The binder covers a largely hydrophobic patch on a head decoration protein from Burkholderiales. A helix, several strands and nearby loops form this surface, with charged side chains around its rim. The binder is a 65-residue minibinder with two helices.

Target sequence: MAYDYAKTAATAQRLLTKFGAAGTLKSQTPGAYNPATGAAAITTFSQGCTAAVFDVEQKLVDGTNVLAGDKTAYVATVNVAAPVPGHILTWQAKDYRVITVKTLAPAGMAVLYELLMRP

Starting binder sequence: GPPMSRSERRRLRNFASRMMEIIEDLFRSAVRSARSEGDRELLEELRRIAELDREAFADLARAAQ

Predicted starting complex, target first:
């Protein structure tokens, strides 16, 4: 009997939409090198998302992997490609560098992205 | 029903808890304000809004079972 994790993803999206805020996930990719200019064009890819951002719980701070100024983000997954480390979340006019991503995906369906981020 | 792992259930419960903290802060602040102004109709409306949000949390709790 398969549980409907699509419903769970939709519920997470509903809560994030109501109590979180819109954000933008960004990545930059170097394009082809142009020997005439000595540079590669930078392509920025952006996608909209809905997220809630919190301070990391103090009990999780260890001074190496998780630092005191780190943030936790929960990001809705519906129609959002999973971010990867090095992407930037712009949320409430602030930029956060994504450090780790944990995807909650029971039975292979992504319900929630959990990000550790650094201002 | 289909099992989440123990780790997955804990992570979903943590998410629900963090969202509930936002709701509780908003609700507590609004109730304090409504009481300060003696606005009983606003207090009742805040109760109705909180009940609708509880349905979303009940859905997450069932998924985490």
């Amino acid at each position: 009997m398969a549980y409907d994790y699509a419903k769970t993803a939709a519920t997470a999206q509903r809560l994030l939409t109501k109590f979180g805020a819109a954000g933008t996930l960004k990545s930059q990719t170097p394009g082809a090198y142009n020997p005439a200019t000595g540079a590669a064009a930078i392509t920025t890819f952006s996608q909209g998302c809905t997220a809630a951002v919190f301070d990391v719980e103090q009990k999780l701070v260890d001074g190496t992997n998780v630092l005191a100024g780190d943030k936790t983000a929960y990001v809705a997954t519906v129609n959002v490609a999973a971010p990867v480390p090095g992407h930037i979340l712009t949320w409430q006019a602030k930029d956060y560098r994504v450090i780790t991503v944990k995807t909650l995906a029971p039975a292979g369906m992504a319900v929630l992205y959990e990000l550790l981020m650094r201002p | 029903g289909p099992p989440m792992s123990r780790s997955e259930r804990r992570r979903l419960r943590n998410f629900a808890s963090r969202m509930m903290e936002i709701i509780e802060d908003l609700f507590r602040s609004a109730v304090r304000s409504a009481r300060s102004e003696g606005d009983r109709e606003l207090l009742e409306e805040l109760r109705r809004i909180a009940e609708l949000d509880r349905e979303a949390f009940a859905d997450l709790a069932r998924a985490a079972q």

Every structure and outcome here is computed, and none is measured in an experiment. Each mutant is made from, and compared with, the best design so far, called the baseline.

## Mutant 1: A56H/L60K

In the binder's second helix, Ala56 packs against target Leu15, and Leu60 against target Thr11. What would you expect A56H/L60K to do to binding?

Result: Probably weaken it. No reliable bound structure emerges. Lysine may be unwelcome near the positively charged target helix, but histidine could also be responsible.

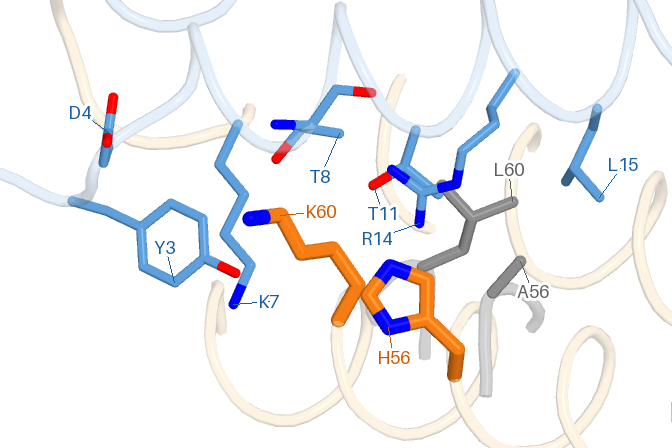
A56H/L60K overlaid on the baseline pose near target Thr11, Arg14 and Leu15, with old side chains gray, new ones orange and target residues blue. The close-ups each come from a single predicted structure, whose polar contacts are dashed; the text goes by what most predictions agree on, which may be fewer bonds.

## Mutant 2: E8G/N14E

In the binder's first helix, Glu8 grazes target Leu104, Ala105 and Pro106, while Asn14 grazes target Tyr74. Is E8G/N14E likely to gain or lose affinity?

Result: Likely to lose it. The binder's placement becomes uncertain. Such light contacts explain little, though glycine may destabilize the helix.

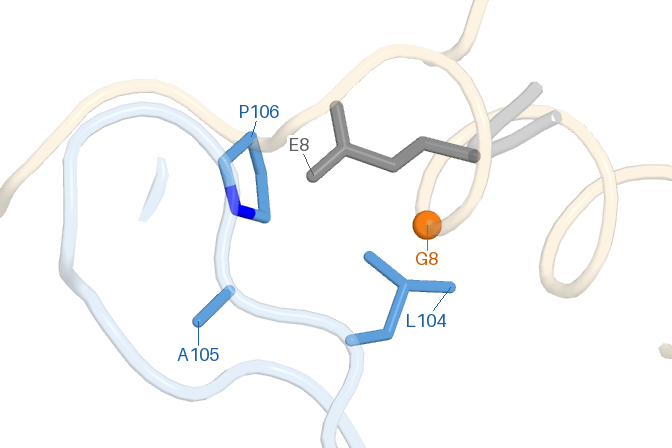
E8G overlaid on the baseline pose beside target Leu104, Ala105 and Pro106.

## Mutant 3: L12M/R18L

Binder Leu12 rests on target Leu104. Binder Arg18 lies against target Phe54 and Tyr74 and hydrogen-bonds to the backbone of target Asp55. Would L12M/R18L likely compromise the binder's hold?

Result: Yes, it likely would, and no dependable pose is found. Leucine lacks arginine's reach and polar tip, which may matter, but the two mutations cannot be separated.

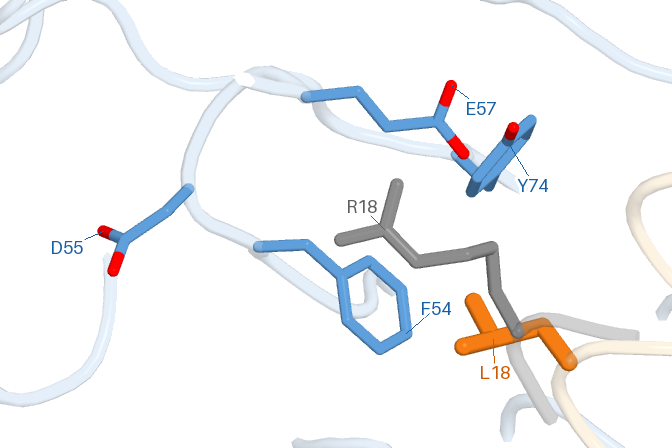
R18L overlaid on the baseline pose near target Phe54, Asp55, Glu57 and Tyr74.

## Mutant 4: A56D

Binder Ala56 offers just a methyl group to target Leu15. How would you expect A56D alone to affect binding?

Result: Probably strengthen it greatly. Asp56 packs against target Thr11 and Leu15 and forms salt bridges with target Arg14 and Lys18. It plausibly helps by both filling space and complementing their positive charge. A56D joins the baseline.

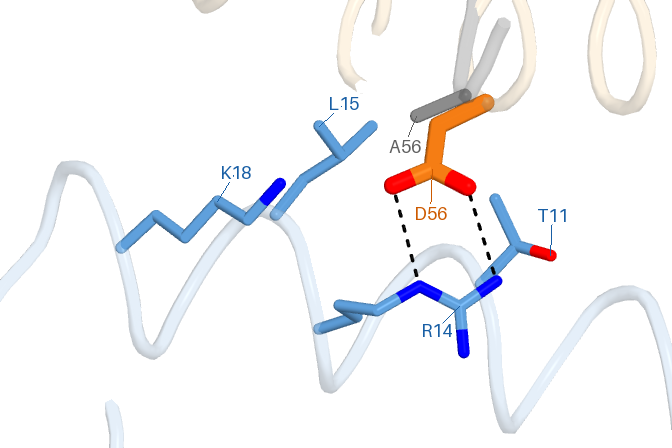
A56D with target Thr11, Arg14, Leu15 and Lys18.

## Mutant 5: R18Q

In this baseline, binder Arg18 packs against target Phe54 and Tyr74 and forms a salt bridge with target Glu57. Is affinity likely to rise or fall with R18Q?

Result: Likely to fall sharply. Gln18 still meets both rings, but the salt bridge is gone. A shorter, neutral side chain may offer too little in either surface or charge.

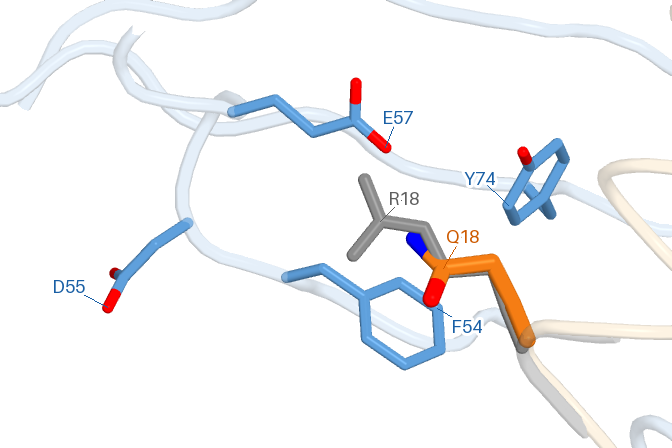
R18Q with target Phe54, Asp55, Glu57 and Tyr74.

## Mutant 6: L12F/F15W

Binder Leu12 touches target Leu104, and binder Phe15 nestles among target Ala12, Leu16, Tyr74 and Leu112. Would L12F/F15W likely loosen the hold?

Result: Yes, it is predicted to loosen greatly, with no trustworthy pose. Two larger side chains on neighboring helical turns may overcrowd the interface.

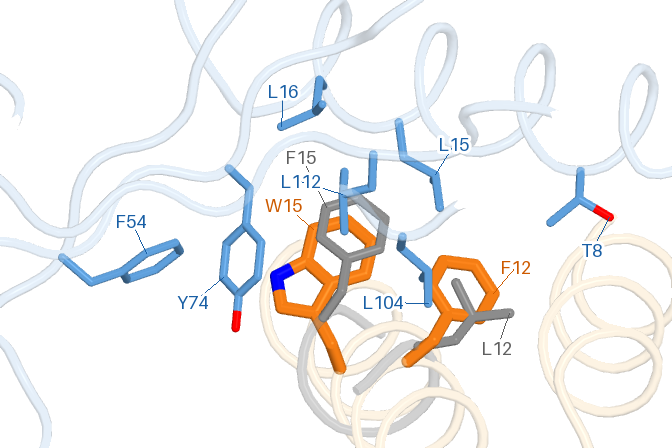
L12F/F15W overlaid on the baseline pose near target Leu16, Tyr74, Leu104 and Leu112.

## Mutant 7: R11M/F57W

Binder Arg11 lies along target Lys102 and Leu104, hydrogen-bonds to the backbone of target Thr103 and forms a salt bridge with target Glu114. Binder Phe57 contacts target Leu15. What would you expect from R11M/F57W?

Result: Probably much weaker binding. Met11 packs broadly, reaching target Leu112 and Tyr113, but makes neither polar bond. Trp57 still touches Leu15, and binder Asp59 gains a hydrogen bond to the backbone of target Tyr3. Losing arginine's bonds may outweigh relief from Lys102's like charge, though tryptophan's bulk could also hurt.

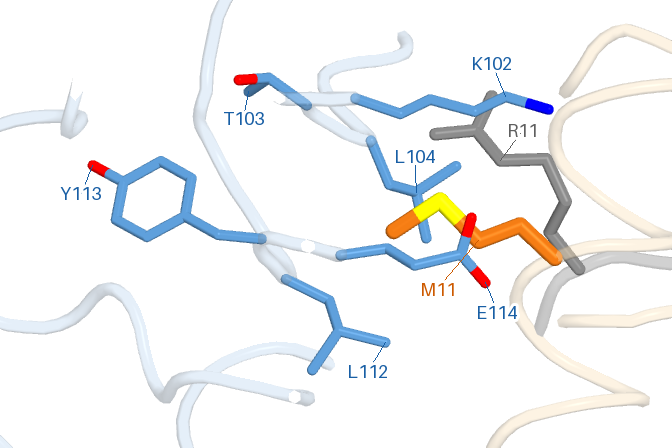
R11M with target Lys102, Thr103, Leu104 and Glu114.

## Mutant 8: G1V

Gly1, at the tip of the binder's N-terminal loop, brushes target Ala107. Is G1V likely to gain or lose affinity?

Result: Likely to lose it. Val1 only skims target Met1 and Ala107, so the contacts give no clear explanation.

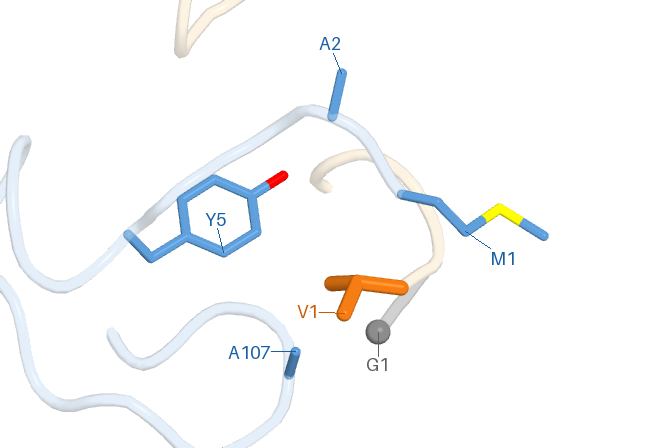
G1V with target Met1, Tyr5 and Ala107.

## Mutant 9: P2E/F15W

Binder Pro2 packs against target Ala107, while binder Phe15 fills the pocket lined by target Ala12, Leu16, Tyr74 and Leu112. Would P2E/F15W likely compromise the hold?

Result: Yes, likely severely, and the complex cannot be modelled with confidence. F15W is shared with Mutant 6, making it a suspect, but neither mutant isolates it.

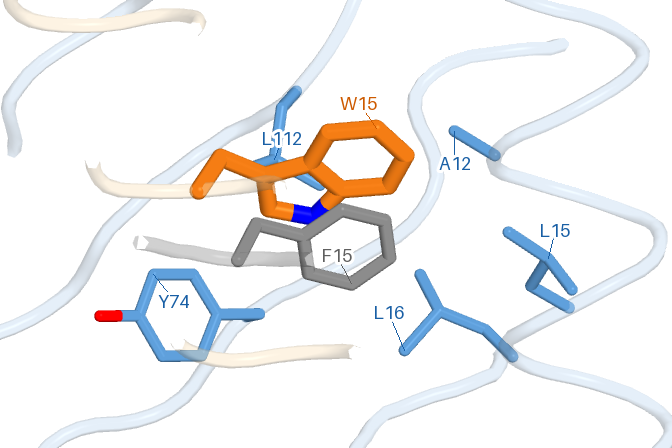
F15W with target Ala12, Leu16, Tyr74 and Leu112.

## Mutant 10: F15I/I23M

Binder Phe15 occupies that same pocket, and binder Ile23, two turns along, rests on target Phe19. What would you expect F15I/I23M to do to binding?

Result: Probably weaken it greatly. No convincing pose appears. Smaller, branched isoleucine may fill the pocket less well than a flat ring, although I23M could contribute.

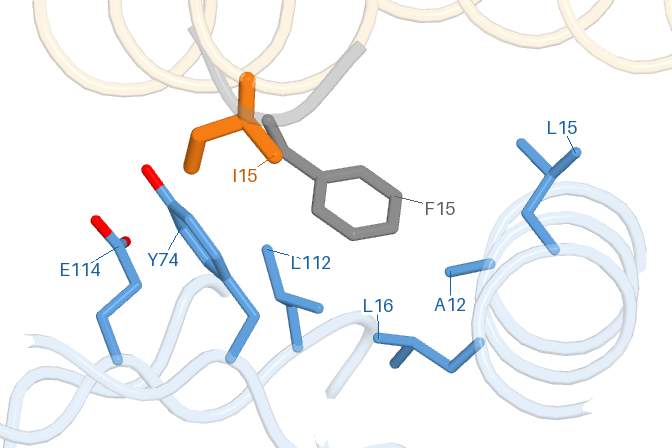
F15I overlaid on the baseline pose among target Ala12, Leu16, Tyr74 and Leu112.

## Mutant 11: P2M/D53E

Binder Pro2 sits against target Ala107. Binder Asp53 forms a salt bridge with target Lys18 and touches target Phe19. Is P2M/D53E predicted to gain or lose affinity?

Result: It is predicted to lose affinity. Glu53 keeps both interactions and adds packing against Lys18, whereas Met2 leaves Ala107 and only grazes target Tyr5. This suggests a cost to losing proline, without clearing the longer acid.

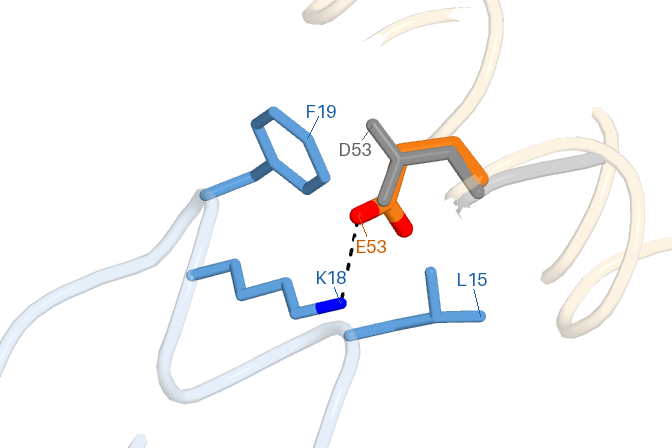
D53E with target Leu15, Lys18 and Phe19.

## Mutant 12: I23Y/D56W

Binder Ile23 contacts target Phe19. Binder Asp56 packs against target Thr11 and Leu15 and pairs with target Arg14 and Lys18. Would I23Y/D56W likely weaken the hold?

Result: Unlikely; the hold probably stays about the same. Tyr23 keeps the Phe19 contact, and Trp56 lies against all four of aspartate's partners without salt bridges. Elsewhere, binder Phe15 and Phe57 gain target contacts while binder Leu12 and Asp53 each lose one. Broader packing may substitute for charge pairing, or Tyr23 may offset a loss. The baseline is unchanged.

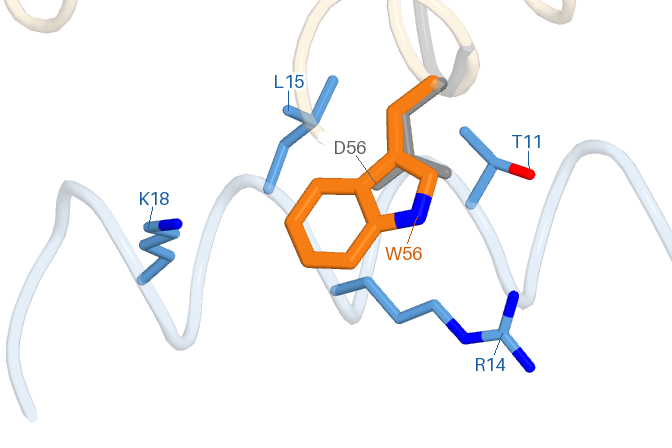
D56W with target Thr11, Arg14, Leu15 and Lys18.

## Mutant 13: E8Q

Binder Glu8 now packs against target Leu104. What would you expect E8Q, which keeps the shape but removes the charge, to do?

Result: Probably weaken binding. Gln8 retains that contact, so packing does not explain the loss. Negative charge may help here, perhaps by balancing the binder's neighboring arginines.

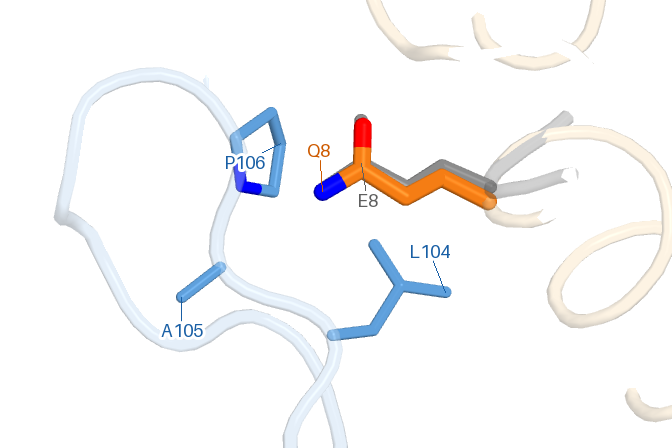
E8Q with target Leu104, Ala105 and Pro106.

## Mutant 14: N14V/F57V

Binder Asn14 lightly touches target Tyr74, and binder Phe57 packs against target Leu15. Is N14V/F57V likely to gain or lose affinity?

Result: Likely to gain a great deal. Each valine keeps its predecessor's contact. Binder Glu8 gains a hydrogen bond to the backbone of target Ala105, and binder Asp53 now packs against target Lys18, while binder Met19 leaves target Leu16. The helices may settle better with less bulk at position 57, but neither mutation can be credited alone. Both enter the baseline.

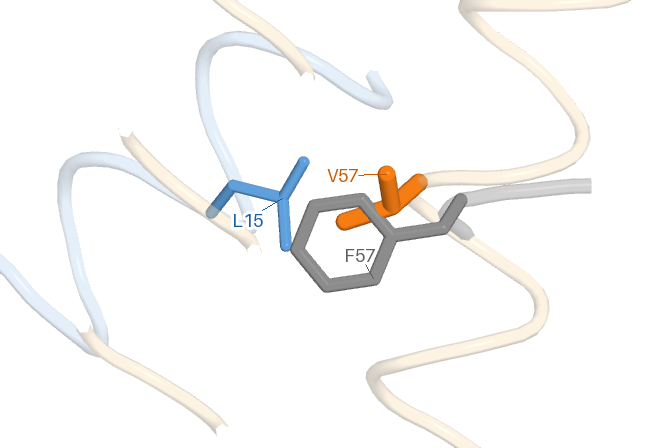
F57V with target Leu15.

## Mutant 15: P3G/I49R

Binder Pro3 rests on target Tyr5, while Ile49, in the binder's second helix, just reaches target Lys18. Would P3G/I49R likely compromise the hold?

Result: Unlikely; the hold probably tightens. Gly3 makes a backbone-to-backbone hydrogen bond with target Ala107. Binder Gly1 and Pro2 gain backbone hydrogen bonds with target Tyr5, and Pro2 packs against target Tyr3. Arg49 has no lasting target contact, and binder Asp53 loses its packing against Lys18. Glycine's flexibility and free backbone NH, which proline lacks, offer a plausible reason, though its effect is not isolated. Both mutations are carried forward.

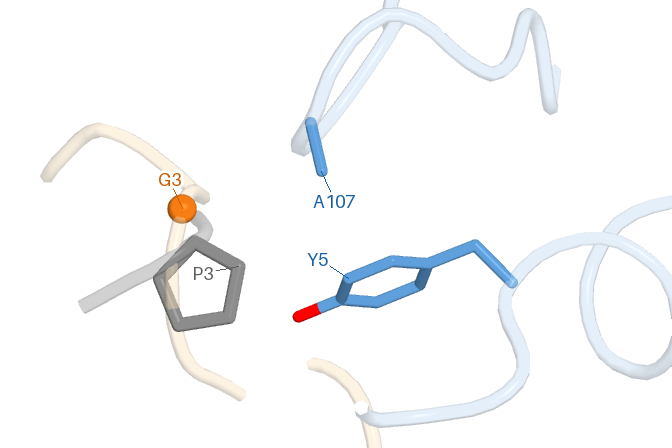
P3G with target Tyr5 and Ala107.

## Mutant 16: R18Y

Binder Arg18 now packs against target Phe54 and Tyr74 without a salt bridge. How would you expect R18Y to affect binding?

Result: Probably very little. Tyr18 meets the same two rings. Together with R18Q on an earlier baseline, this suggests that a large side chain with a flat end matters more than charge itself. Arg18 stays.

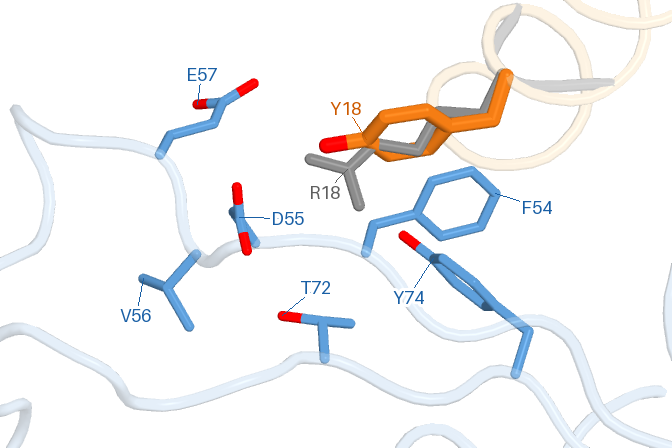
R18Y with target Phe54, Glu57 and Tyr74.

## Mutant 17: E8D

Binder Glu8 touches target Leu104 and hydrogen-bonds to the backbone of target Ala105. Is E8D likely to gain or lose affinity?

Result: Likely neither. Asp8 keeps the packing but not the hydrogen bond. Binder Arg11 nears target Lys102 and contacts Leu104, which binder Leu12 leaves. Given E8Q, charge seems more important here than length. Glu8 stays.

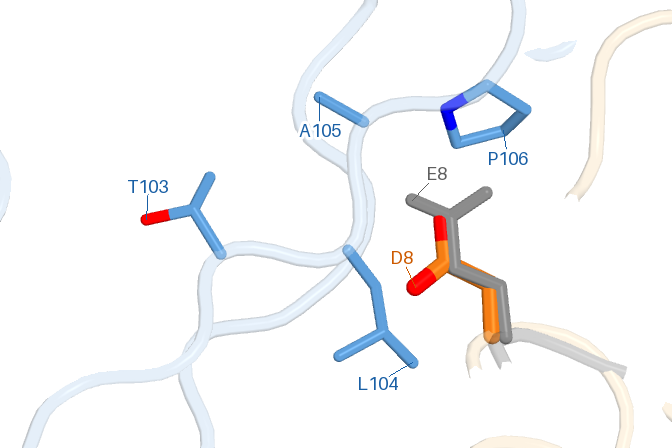
E8D with target Leu104, Ala105 and Pro106.

## Mutant 18: F15W

Binder Phe15 still sits among target Ala12, Leu16, Tyr74 and Leu112. Would F15W alone likely compromise the hold?

Result: Yes, it likely would. Trp15 touches the same residues, but its neighbors shift. Binder Arg18 loses target Tyr74, binder Met19 trades target Phe54 for Phe19, binder Val14 reaches target Glu57, and binder Arg11 approaches the like charge of target Lys102. The larger ring seems to fit only by disturbing the surrounding packing.

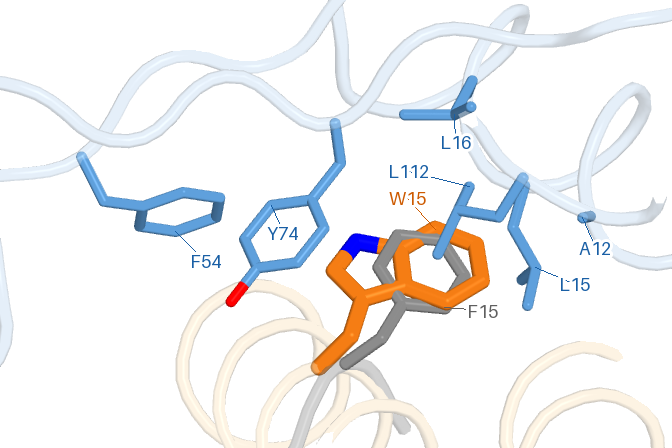
F15W with target Ala12, Leu16, Phe54, Tyr74 and Leu112.

## What this target wants

The best design is Mutant 15, carrying P3G/N14V/I49R/A56D/F57V. Its interface is modelled with confidence, and it is predicted to bind far more strongly than the starting design.

Final binder sequence: GPGMSRSERRRLRVFASRMMEIIEDLFRSAVRSARSEGDRELLEELRRRAELDREDVADLARAAQ

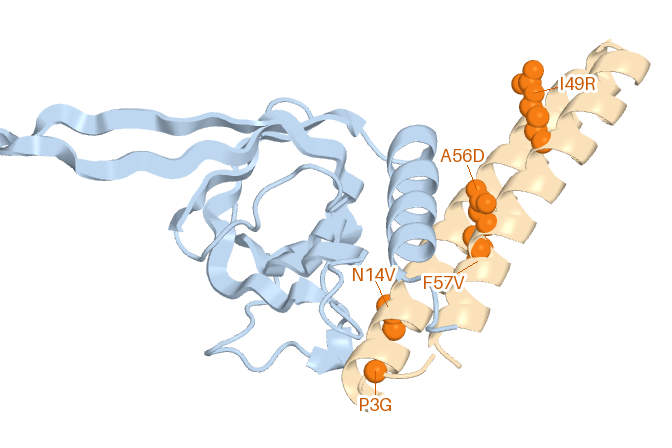
The final complex, with the target pale blue, the binder pale orange and side chains that differ from the start as orange spheres.

The predictions favor a hydrophobic center, with binder Phe15 in the pocket formed by target Ala12, Leu16, Tyr74 and Leu112. Around it, binder Met19, Val57 and Leu60 cover target Leu15, and binder Ile22, Ile23 and Leu26 cover target Phe19. Binder position 18 suits arginine or tyrosine against target Phe54 and Tyr74.

At the rim, the favored designs pair binder Asp53 with target Lys18, binder Asp56 with target Arg14, and binder Arg11 with target Glu114. Tryptophan is also tolerated at 56, at least alongside I23Y. Binder position 8 prefers an acid. Glycine at 3 and the two valines are favored as parts of pairs, with the N-terminal loop hydrogen-bonding to target Tyr5 and Ala107.

The predictions argue against tryptophan at binder position 15, glutamine at 8 or 18, and valine at 1. Replacing binder Pro2, Arg11, Leu12 or Leu60, or shrinking Phe15, also looks risky, though that evidence comes only from double mutants.